Engineer: The target is a nitroreductase family deazaflavin-dependent oxidoreductase from Nocardiaceae.

Target sequence: MHPISKAALMFRNRAAVALYRRSNGRLGGRSVGLPVLLLTVPGRKTGLSRTTPVIYLEHGSSYVVVGSAFGAKTDPDWVKNLVVAKSAVIRVGDREWEVSARIAVDEERDRLWHEVVMPALPVIAKHEEKSGRMFALGVLVRL

Starting minibinder: MELTLEEFAERMEKIIDADEGDDSEFISERELADMLIELLLEFVKSNPGVNPDELIDEFFGII

Structure prediction before any mutation:
Amino acid sequence: MHPISKAALMFRNRAAVALYRRSNGRLGGRSVGLPVLLLTVPGRKTGLSRTTPVIYLEHGSSYVVVGSAFGAKTDPDWVKNLVVAKSAVIRVGDREWEVSARIAVDEERDRLWHEVVMPALPVIAKHEEKSGRMFALGVLVRL
Amino acid sequence: MELTLEEFAERMEKIIDADEGDDSEFISERELADMLIELLLEFVKSNPGVNPDELIDEFFGII
């Protein structure tokens, strides 16, 4: 992997977050026809927060977020950071909430993938296949 | 003056590359947003009917 491409990916997130915040989600608040939230999680190594735009789906009282990372071969950092932090802040448009957070595993992950994610975005199965990994699903609940 | 899609893409890349410099933390999030929005508005003015949110999605794609 080329070192510049990882840095460019991180900057792309920073630019998208800037547009989202400045416009209250009018810019960058949708992707492929689905809504986007800003997910802010403390870094597992530094404690410094990182903000990432992610596609989300509402399911019951939960927000389900997909760790696709533009189809990258590895999970986005927020996946590992959520496992450690078990909480996050989400911004939806101009509104912000604290959430409890976990990564769906085993039967729950498969159920959410097939019943929630794939029906809303069928093409995502192709992106997952091309990536060579299973996309992580985060389950976020407002506190 | 007319700003083509190719010229728009090149200027977007320059803004992104400038923020990636060895002291990229000196460019504030607000300053970055203002630079990108100014360029986007210039493109939309030159190309009536463009949906800015769809253009941003094409350039920055989340998936």

Analyst: All structures and binding outcomes here are computed, not measured.

Engineer: The first trial changes binder glutamate 29 to valine and isoleucine 63 to methionine. Does that reduce affinity for the target?

Analyst: Yes, it reduces the predicted affinity. In the starting design, our baseline, Glu29 on the second helix forms a salt bridge with target Arg21, while the terminal Ile63 rests against target Val32, Ile55, Leu121, Ile124 and His127. The variant has no reliable pose. Valine cannot form that bridge, but this trial cannot separate the two mutations.

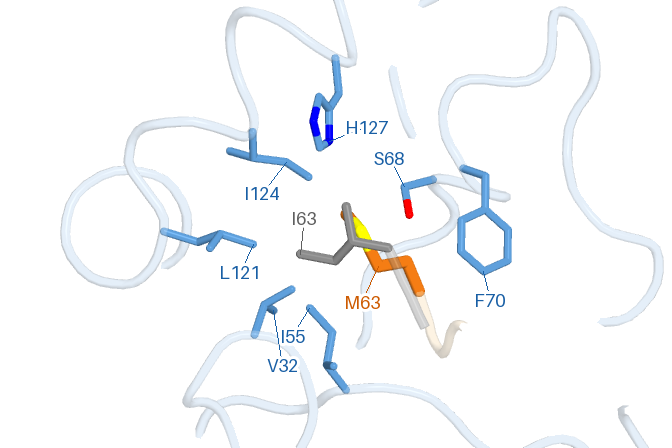
Isoleucine 63 to methionine near target Val32, Ile55, Leu121 and His127, with the old side chain gray, the new one orange and target residues blue. Throughout, dashed lines are the polar contacts of just the one model drawn; only those that persist from model to model count as bonds in the text.

Engineer: I need a binder at least as good as the baseline. Does leucine 32 to valine clear that bar?

Analyst: No, it is predicted to fall short. Binder Leu32 lies against Arg14, Ala15 and Ala18 on a target helix, and with valine the placement becomes uncertain. Alanines offer little side chain to meet, so the binder probably needs leucine's reach.

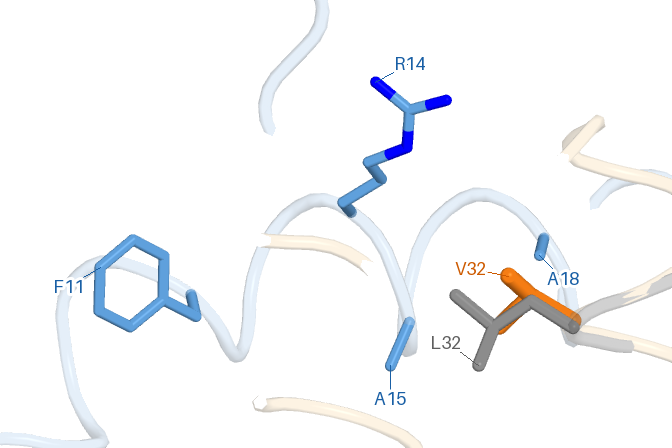
Leucine 32 to valine, with target Phe11, Arg14, Ala15 and Ala18.

Engineer: Does aspartate 57 to alanine, together with phenylalanine 60 to leucine, disrupt association?

Analyst: No, modelled association is about the same, so the baseline stays. Asp57, on the binder's third helix, hydrogen bonds to target Ser31 and the Val32 backbone; alanine makes no lasting contact. Position 60 keeps target Ala15 but trades Arg12 and Leu19 for Ala16. Elsewhere, binder Ile56 gains target Leu27 while the tail loses Ile55 and Leu121. Gains and losses may cancel.

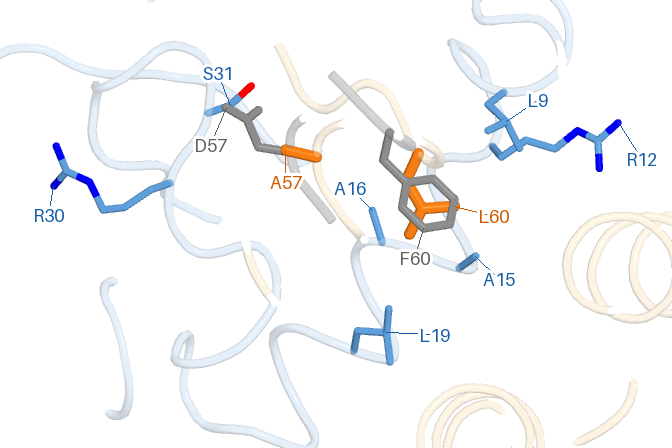
Phenylalanine 60 to leucine and aspartate 57 to alanine, with target Arg12, Ala15, Ala16, Leu19 and Ser31.

Engineer: Are leucine 36 to lysine and isoleucine 63 to valine likely to make the binder stickier?

Analyst: No, it is expected to be far less sticky, and no dependable pose emerges. Binder Leu36 covers target Ala15 and Leu19, a nonpolar patch where burying a charge would be costly. That is a plausible cause, though shortening Ile63 may contribute.

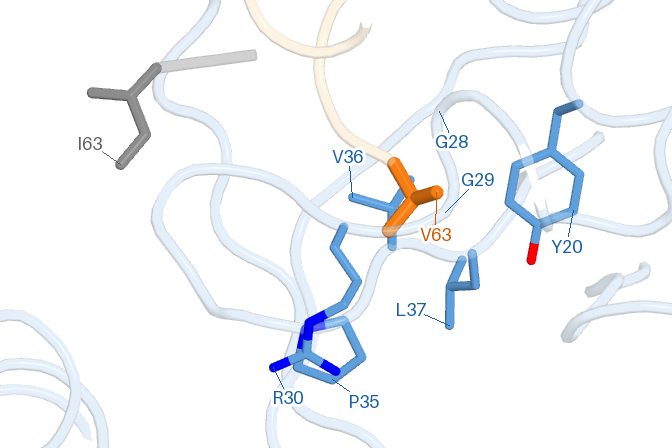
Isoleucine 63 to valine, with the variant laid onto the earlier design's pose near target Tyr20, Gly28, Arg30 and Val36.

Engineer: Relative to the baseline, is the glutamate 29 to glutamine variant tighter or looser?

Analyst: Looser, by prediction, and its position on the target is unresolved. Binder Glu29 touches target Ala18 and pairs with Arg21. Glutamine has nearly the same shape but is neutral, which suggests that the negative charge matters.

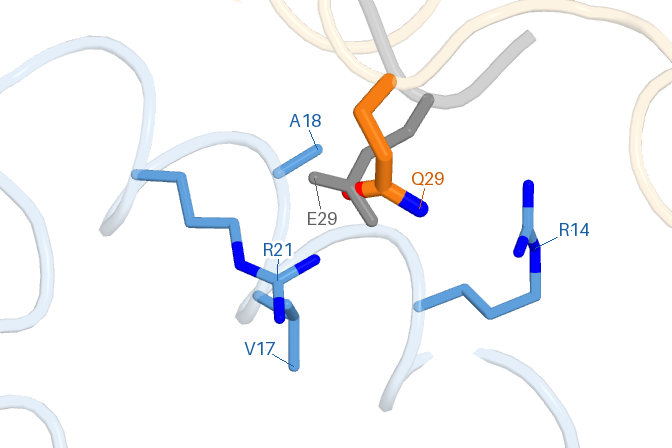
Glutamate 29 to glutamine, with target Arg14, Val17, Ala18 and Arg21.

Engineer: Would glutamate 20 to aspartate make the binder better?

Analyst: Probably not; its predicted binding looks unchanged. Glu20, in a binder loop, only grazes target Ala8, whereas aspartate leans on target Phe11. The charge is preserved and the new contact seems to add little, so the baseline stands.

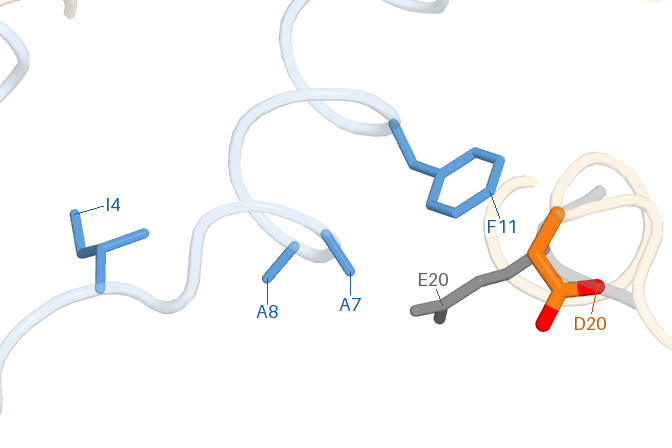
Glutamate 20 to aspartate, with target Ile4, Ala7, Ala8 and Phe11.

Engineer: Does isoleucine 63 to methionine on its own reduce affinity?

Analyst: No, it leaves predicted affinity about as it is, and we keep isoleucine. Methionine holds on to target Val32 and His127 but gives up Ile55, Leu121 and Ile124, apparently at little cost. That points to the mutation at Glu29 as the likelier problem in the first trial.

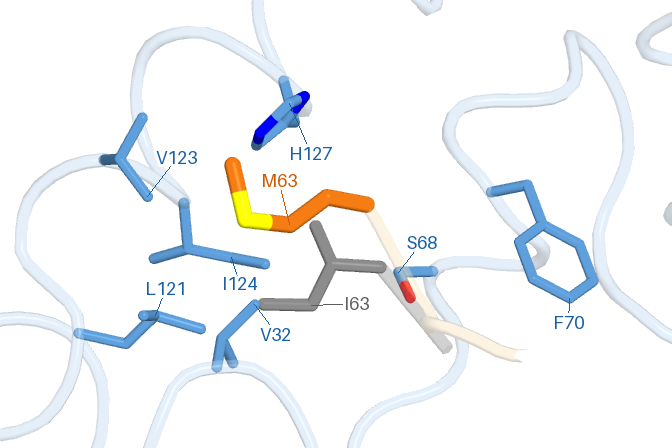
Isoleucine 63 to methionine, with target Val32, Leu121, Ile124 and His127.

Engineer: Does glutamate 29 to lysine at least match the baseline?

Analyst: No, it falls short in the predictions, with no trustworthy pose. Lysine puts a positive charge where binder Glu29 pairs with target Arg21. Since neutral glutamine also does worse, losing the salt bridge may be explanation enough, even without repulsion.

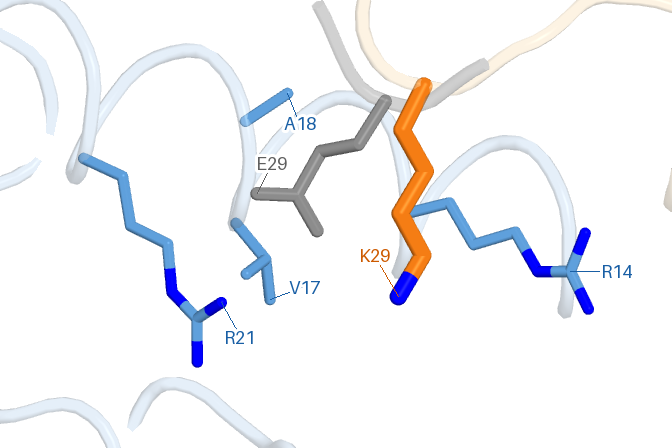
Glutamate 29 to lysine, with target Arg14, Val17, Ala18 and Arg21.

Engineer: Does isoleucine 63 to glutamine disrupt association?

Analyst: No, computed association is essentially unaffected, and the baseline is retained. The binder's last residue leaves the largely nonpolar patch around target Val32 and Leu121. It instead hydrogen bonds to target Trp78, bonds through its backbone to Ser68, and touches Ala69 and Phe70. Binder Ile56 also picks up target Leu27. The tail seems to have more than one acceptable resting place.

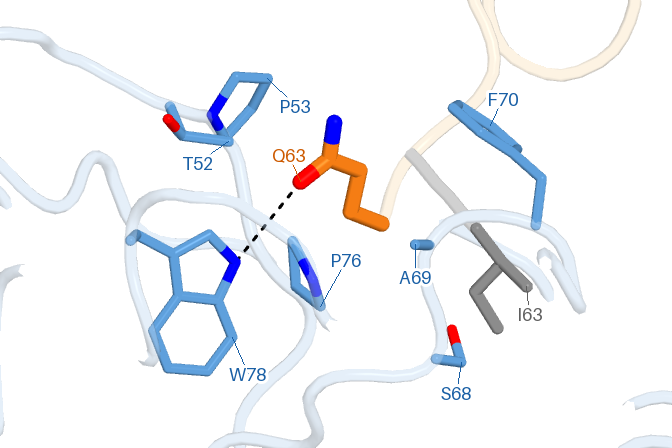
Isoleucine 63 to glutamine, with the old binder laid onto the new pose near target Ser68, Ala69, Phe70 and Trp78.

Engineer: Are aspartate 23 to proline and isoleucine 62 to leucine likely to make it stickier?

Analyst: Yes, it is predicted to be stickier, and this becomes the baseline. In the binder's tail, Leu62 keeps isoleucine's contacts with target Ser31, Val36, Pro53, Val54 and Ile55, adding Phe70 and a backbone hydrogen bond to Ser68. Binder Ile37 also gains target Leu27. Position 23 has no persistent target contact either way, though proline could stiffen its loop. Neither mutation can take the credit alone.

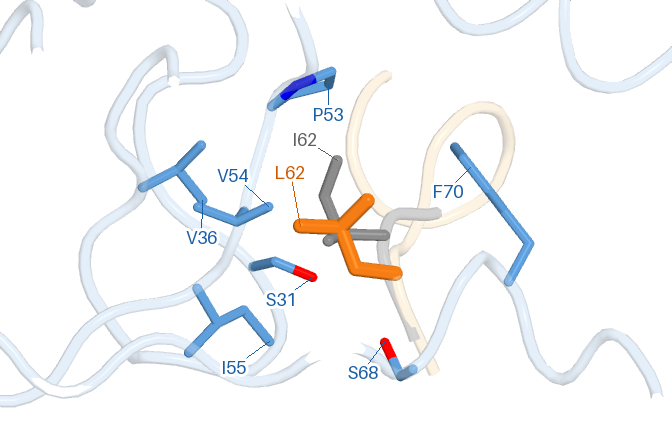
Isoleucine 62 to leucine, with target Ser31, Val36, Pro53, Ile55, Ser68 and Phe70.

Engineer: Against that baseline, does phenylalanine 60 to leucine bind tighter or looser?

Analyst: Tighter, as modelled, so it carries forward. Here binder Phe60 touches target Ala15, Ala16 and Leu19. Leucine keeps both alanines and swaps Leu19 for Arg12, while binder Leu40 loses target Leu27. A smaller nonpolar side chain may fit this helix face more comfortably. Its earlier pairing with alanine 57 shows no gain, but both that partner and the background differ.

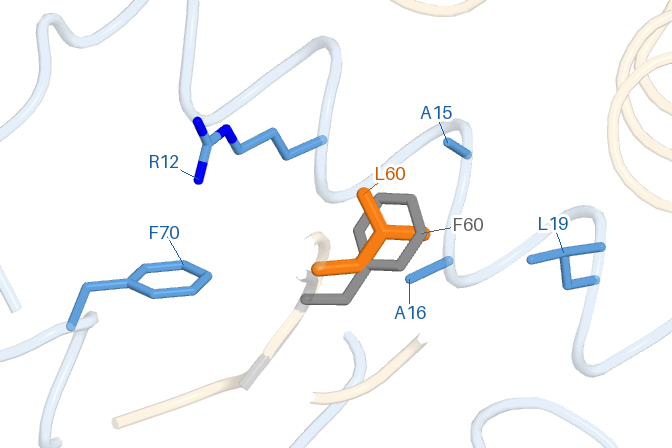
Phenylalanine 60 to leucine, with target Arg12, Ala15, Ala16 and Leu19.

Engineer: Would glycine 61 to proline make the binder better?

Analyst: Probably, yes; predicted binding improves, and proline joins the baseline. Binder Gly61 merely brushes target Ser31 and Phe70, whereas proline sits against Phe70. Binder Leu40 gains target Leu19, although Ile16 loses target Ala15, and Leu62 loses target Val54 and its backbone bond to Ser31. Proline often pairs well with aromatic rings, and it may also restrain the flexible tail.

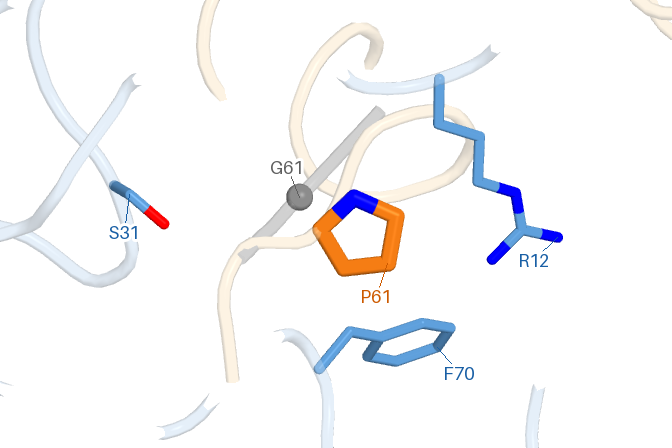
Glycine 61 to proline, with target Arg12, Ser31 and Phe70.

Engineer: Do glutamate 29 to alanine and aspartate 34 to leucine reduce affinity?

Analyst: Yes, predicted affinity drops sharply, and no clear binding arrangement remains. Binder Glu29 and Asp34 form salt bridges with target Arg21 and Arg22, respectively, and neither replacement can do so. Losing both probably explains the large drop, but Asp34's own share is not isolated.

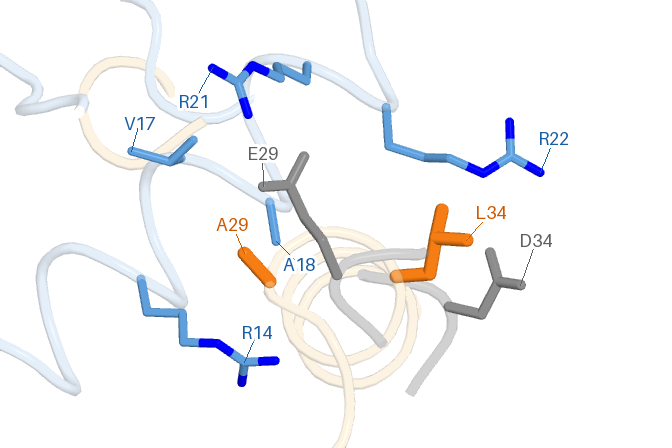
Glutamate 29 to alanine and aspartate 34 to leucine, with the variant laid onto the earlier design's pose near target Arg21 and Arg22.

Engineer: The baseline is still my bar. Does proline 52 to valine clear it?

Analyst: Yes, it is predicted to surpass it, and becomes the new baseline. Either residue, at the start of the binder's third helix, only skims target Leu27, and binder Ile56 loses target Leu19. The contacts do not explain the gain.

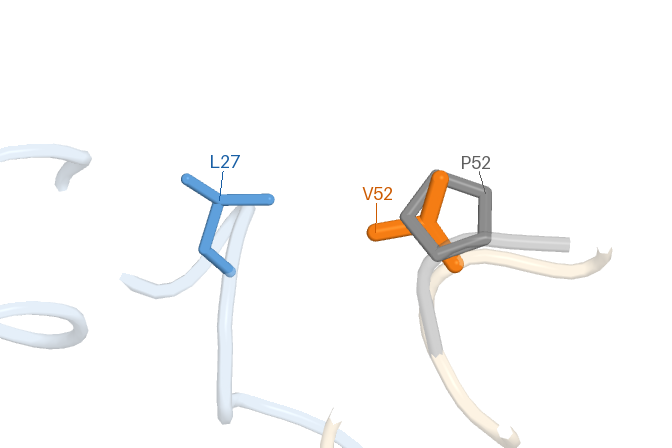
Proline 52 to valine, with target Leu27.

Engineer: Does alanine 33 to glycine disrupt association?

Analyst: No, predicted association is about level, so alanine stays. Binder Ala33 nestles against target Ala18 and Arg22, which glycine scarcely reaches. Other binder residues may compensate: Ile56 gains target Leu19 and Gly28, while Ile37 exchanges target Leu19 for Ser23.

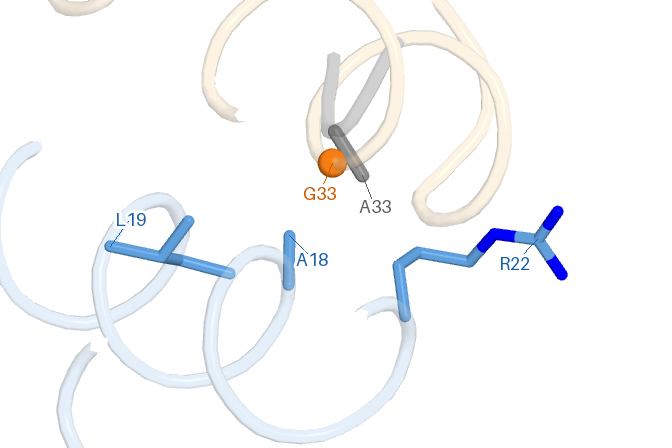
Alanine 33 to glycine, with target Ala18, Leu19 and Arg22.

Engineer: Is isoleucine 27 to leucine likely to make the binder stickier?

Analyst: No, the prediction is less sticky. This binder loop residue keeps its backbone hydrogen bond to target Arg14. However, neighboring Phe26 comes away from target Phe11 and Arg14, while binder Asp19 gains Phe11. Isoleucine's branching close to the backbone may help hold the loop in shape.

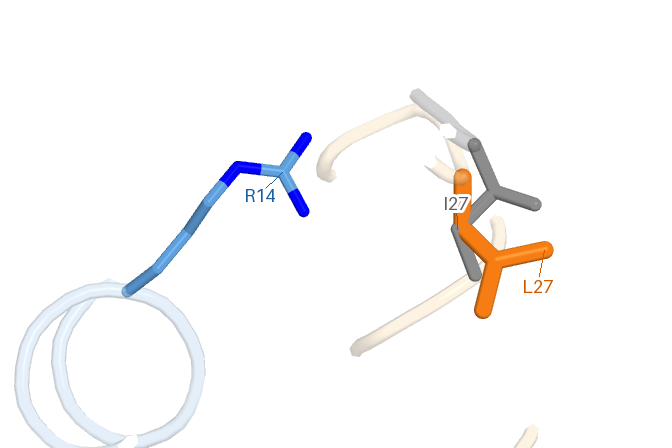
Isoleucine 27 to leucine, with target Arg14.

Engineer: With isoleucine 27 to glutamine and leucine 60 to aspartate, is it tighter or looser than the baseline?

Analyst: Far looser in the predictions, with no credible pose. Binder Ile27 bonds through its backbone to target Arg14, and Leu60 lies on target Arg12, Ala15 and Ala16. Aspartate would bring a charge against those alanines, and glutamine may unsettle the loop. Either or both could be responsible.

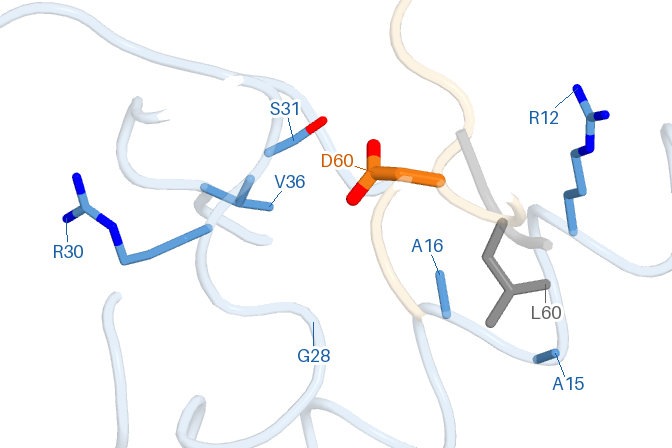
Leucine 60 to aspartate, with target Arg12, Ala15, Ala16 and Ser31.

Engineer: Would leucine 36 to valine make the binder better?

Analyst: Probably not; its computed binding looks worse. Binder Leu36 spans target Ala15 and Leu19, but valine reaches only Leu19. Binder Ile56 gains target Leu19, and Phe59 gains a backbone hydrogen bond to target Arg12, without making up the difference. The site seems to need length as well as nonpolar character.

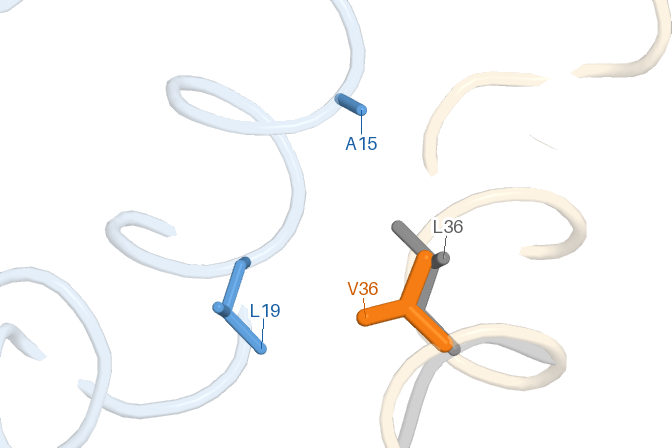
Leucine 36 to valine, with target Ala15 and Leu19.

Engineer: Which design is best overall?

Analyst: The one carrying aspartate 23 to proline, proline 52 to valine, phenylalanine 60 to leucine, glycine 61 to proline and isoleucine 62 to leucine. It is predicted to bind far better than the starting design, with a confidently modelled interface.

Its sequence is: MELTLEEFAERMEKIIDADEGDPSEFISERELADMLIELLLEFVKSNPGVNVDELIDEFLPLI

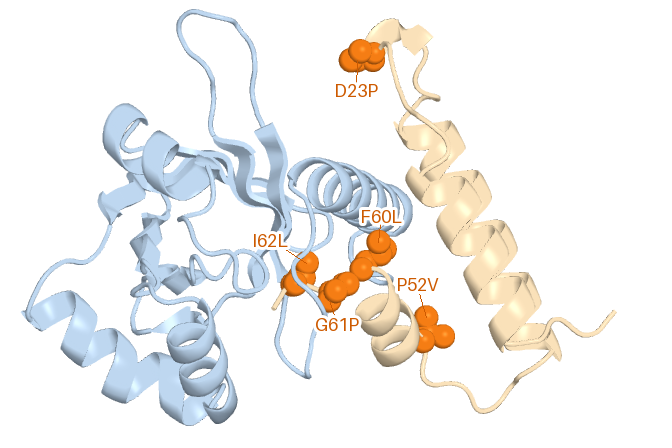
The whole final complex, with the target pale blue, the binder pale orange and the side chains that differ from the start as orange spheres.

Engineer: What does this target want from a binder?

Analyst: The predictions favor nonpolar side chains along the target helix bearing Ala15, Ala18 and Leu19, with acids meeting its arginines. Binder positions 32, 36 and 60 suit leucine, supported by Ile37 and Leu40. Glu29 opposite target Arg21 is the best-supported charge pair. Binder Asp17, Asp19 and Asp34 also pair with target Arg12, Arg14 and Arg22, respectively, though none is tested alone.

They also favor binder Ile27, which may keep Phe26 on target Phe11, and a tail with Pro61 against target Phe70 and Leu62 against target Val36, Pro53 and Ile55. Val52 is preferred for reasons that remain unclear, while positions 20, 33 and 63 tolerate some change.

They argue against removing the negative charge at binder position 29, shortening leucine 32 or 36 to valine, or replacing Ile27. Charges at 36 and 60 also look best avoided, although that evidence comes only from paired mutations.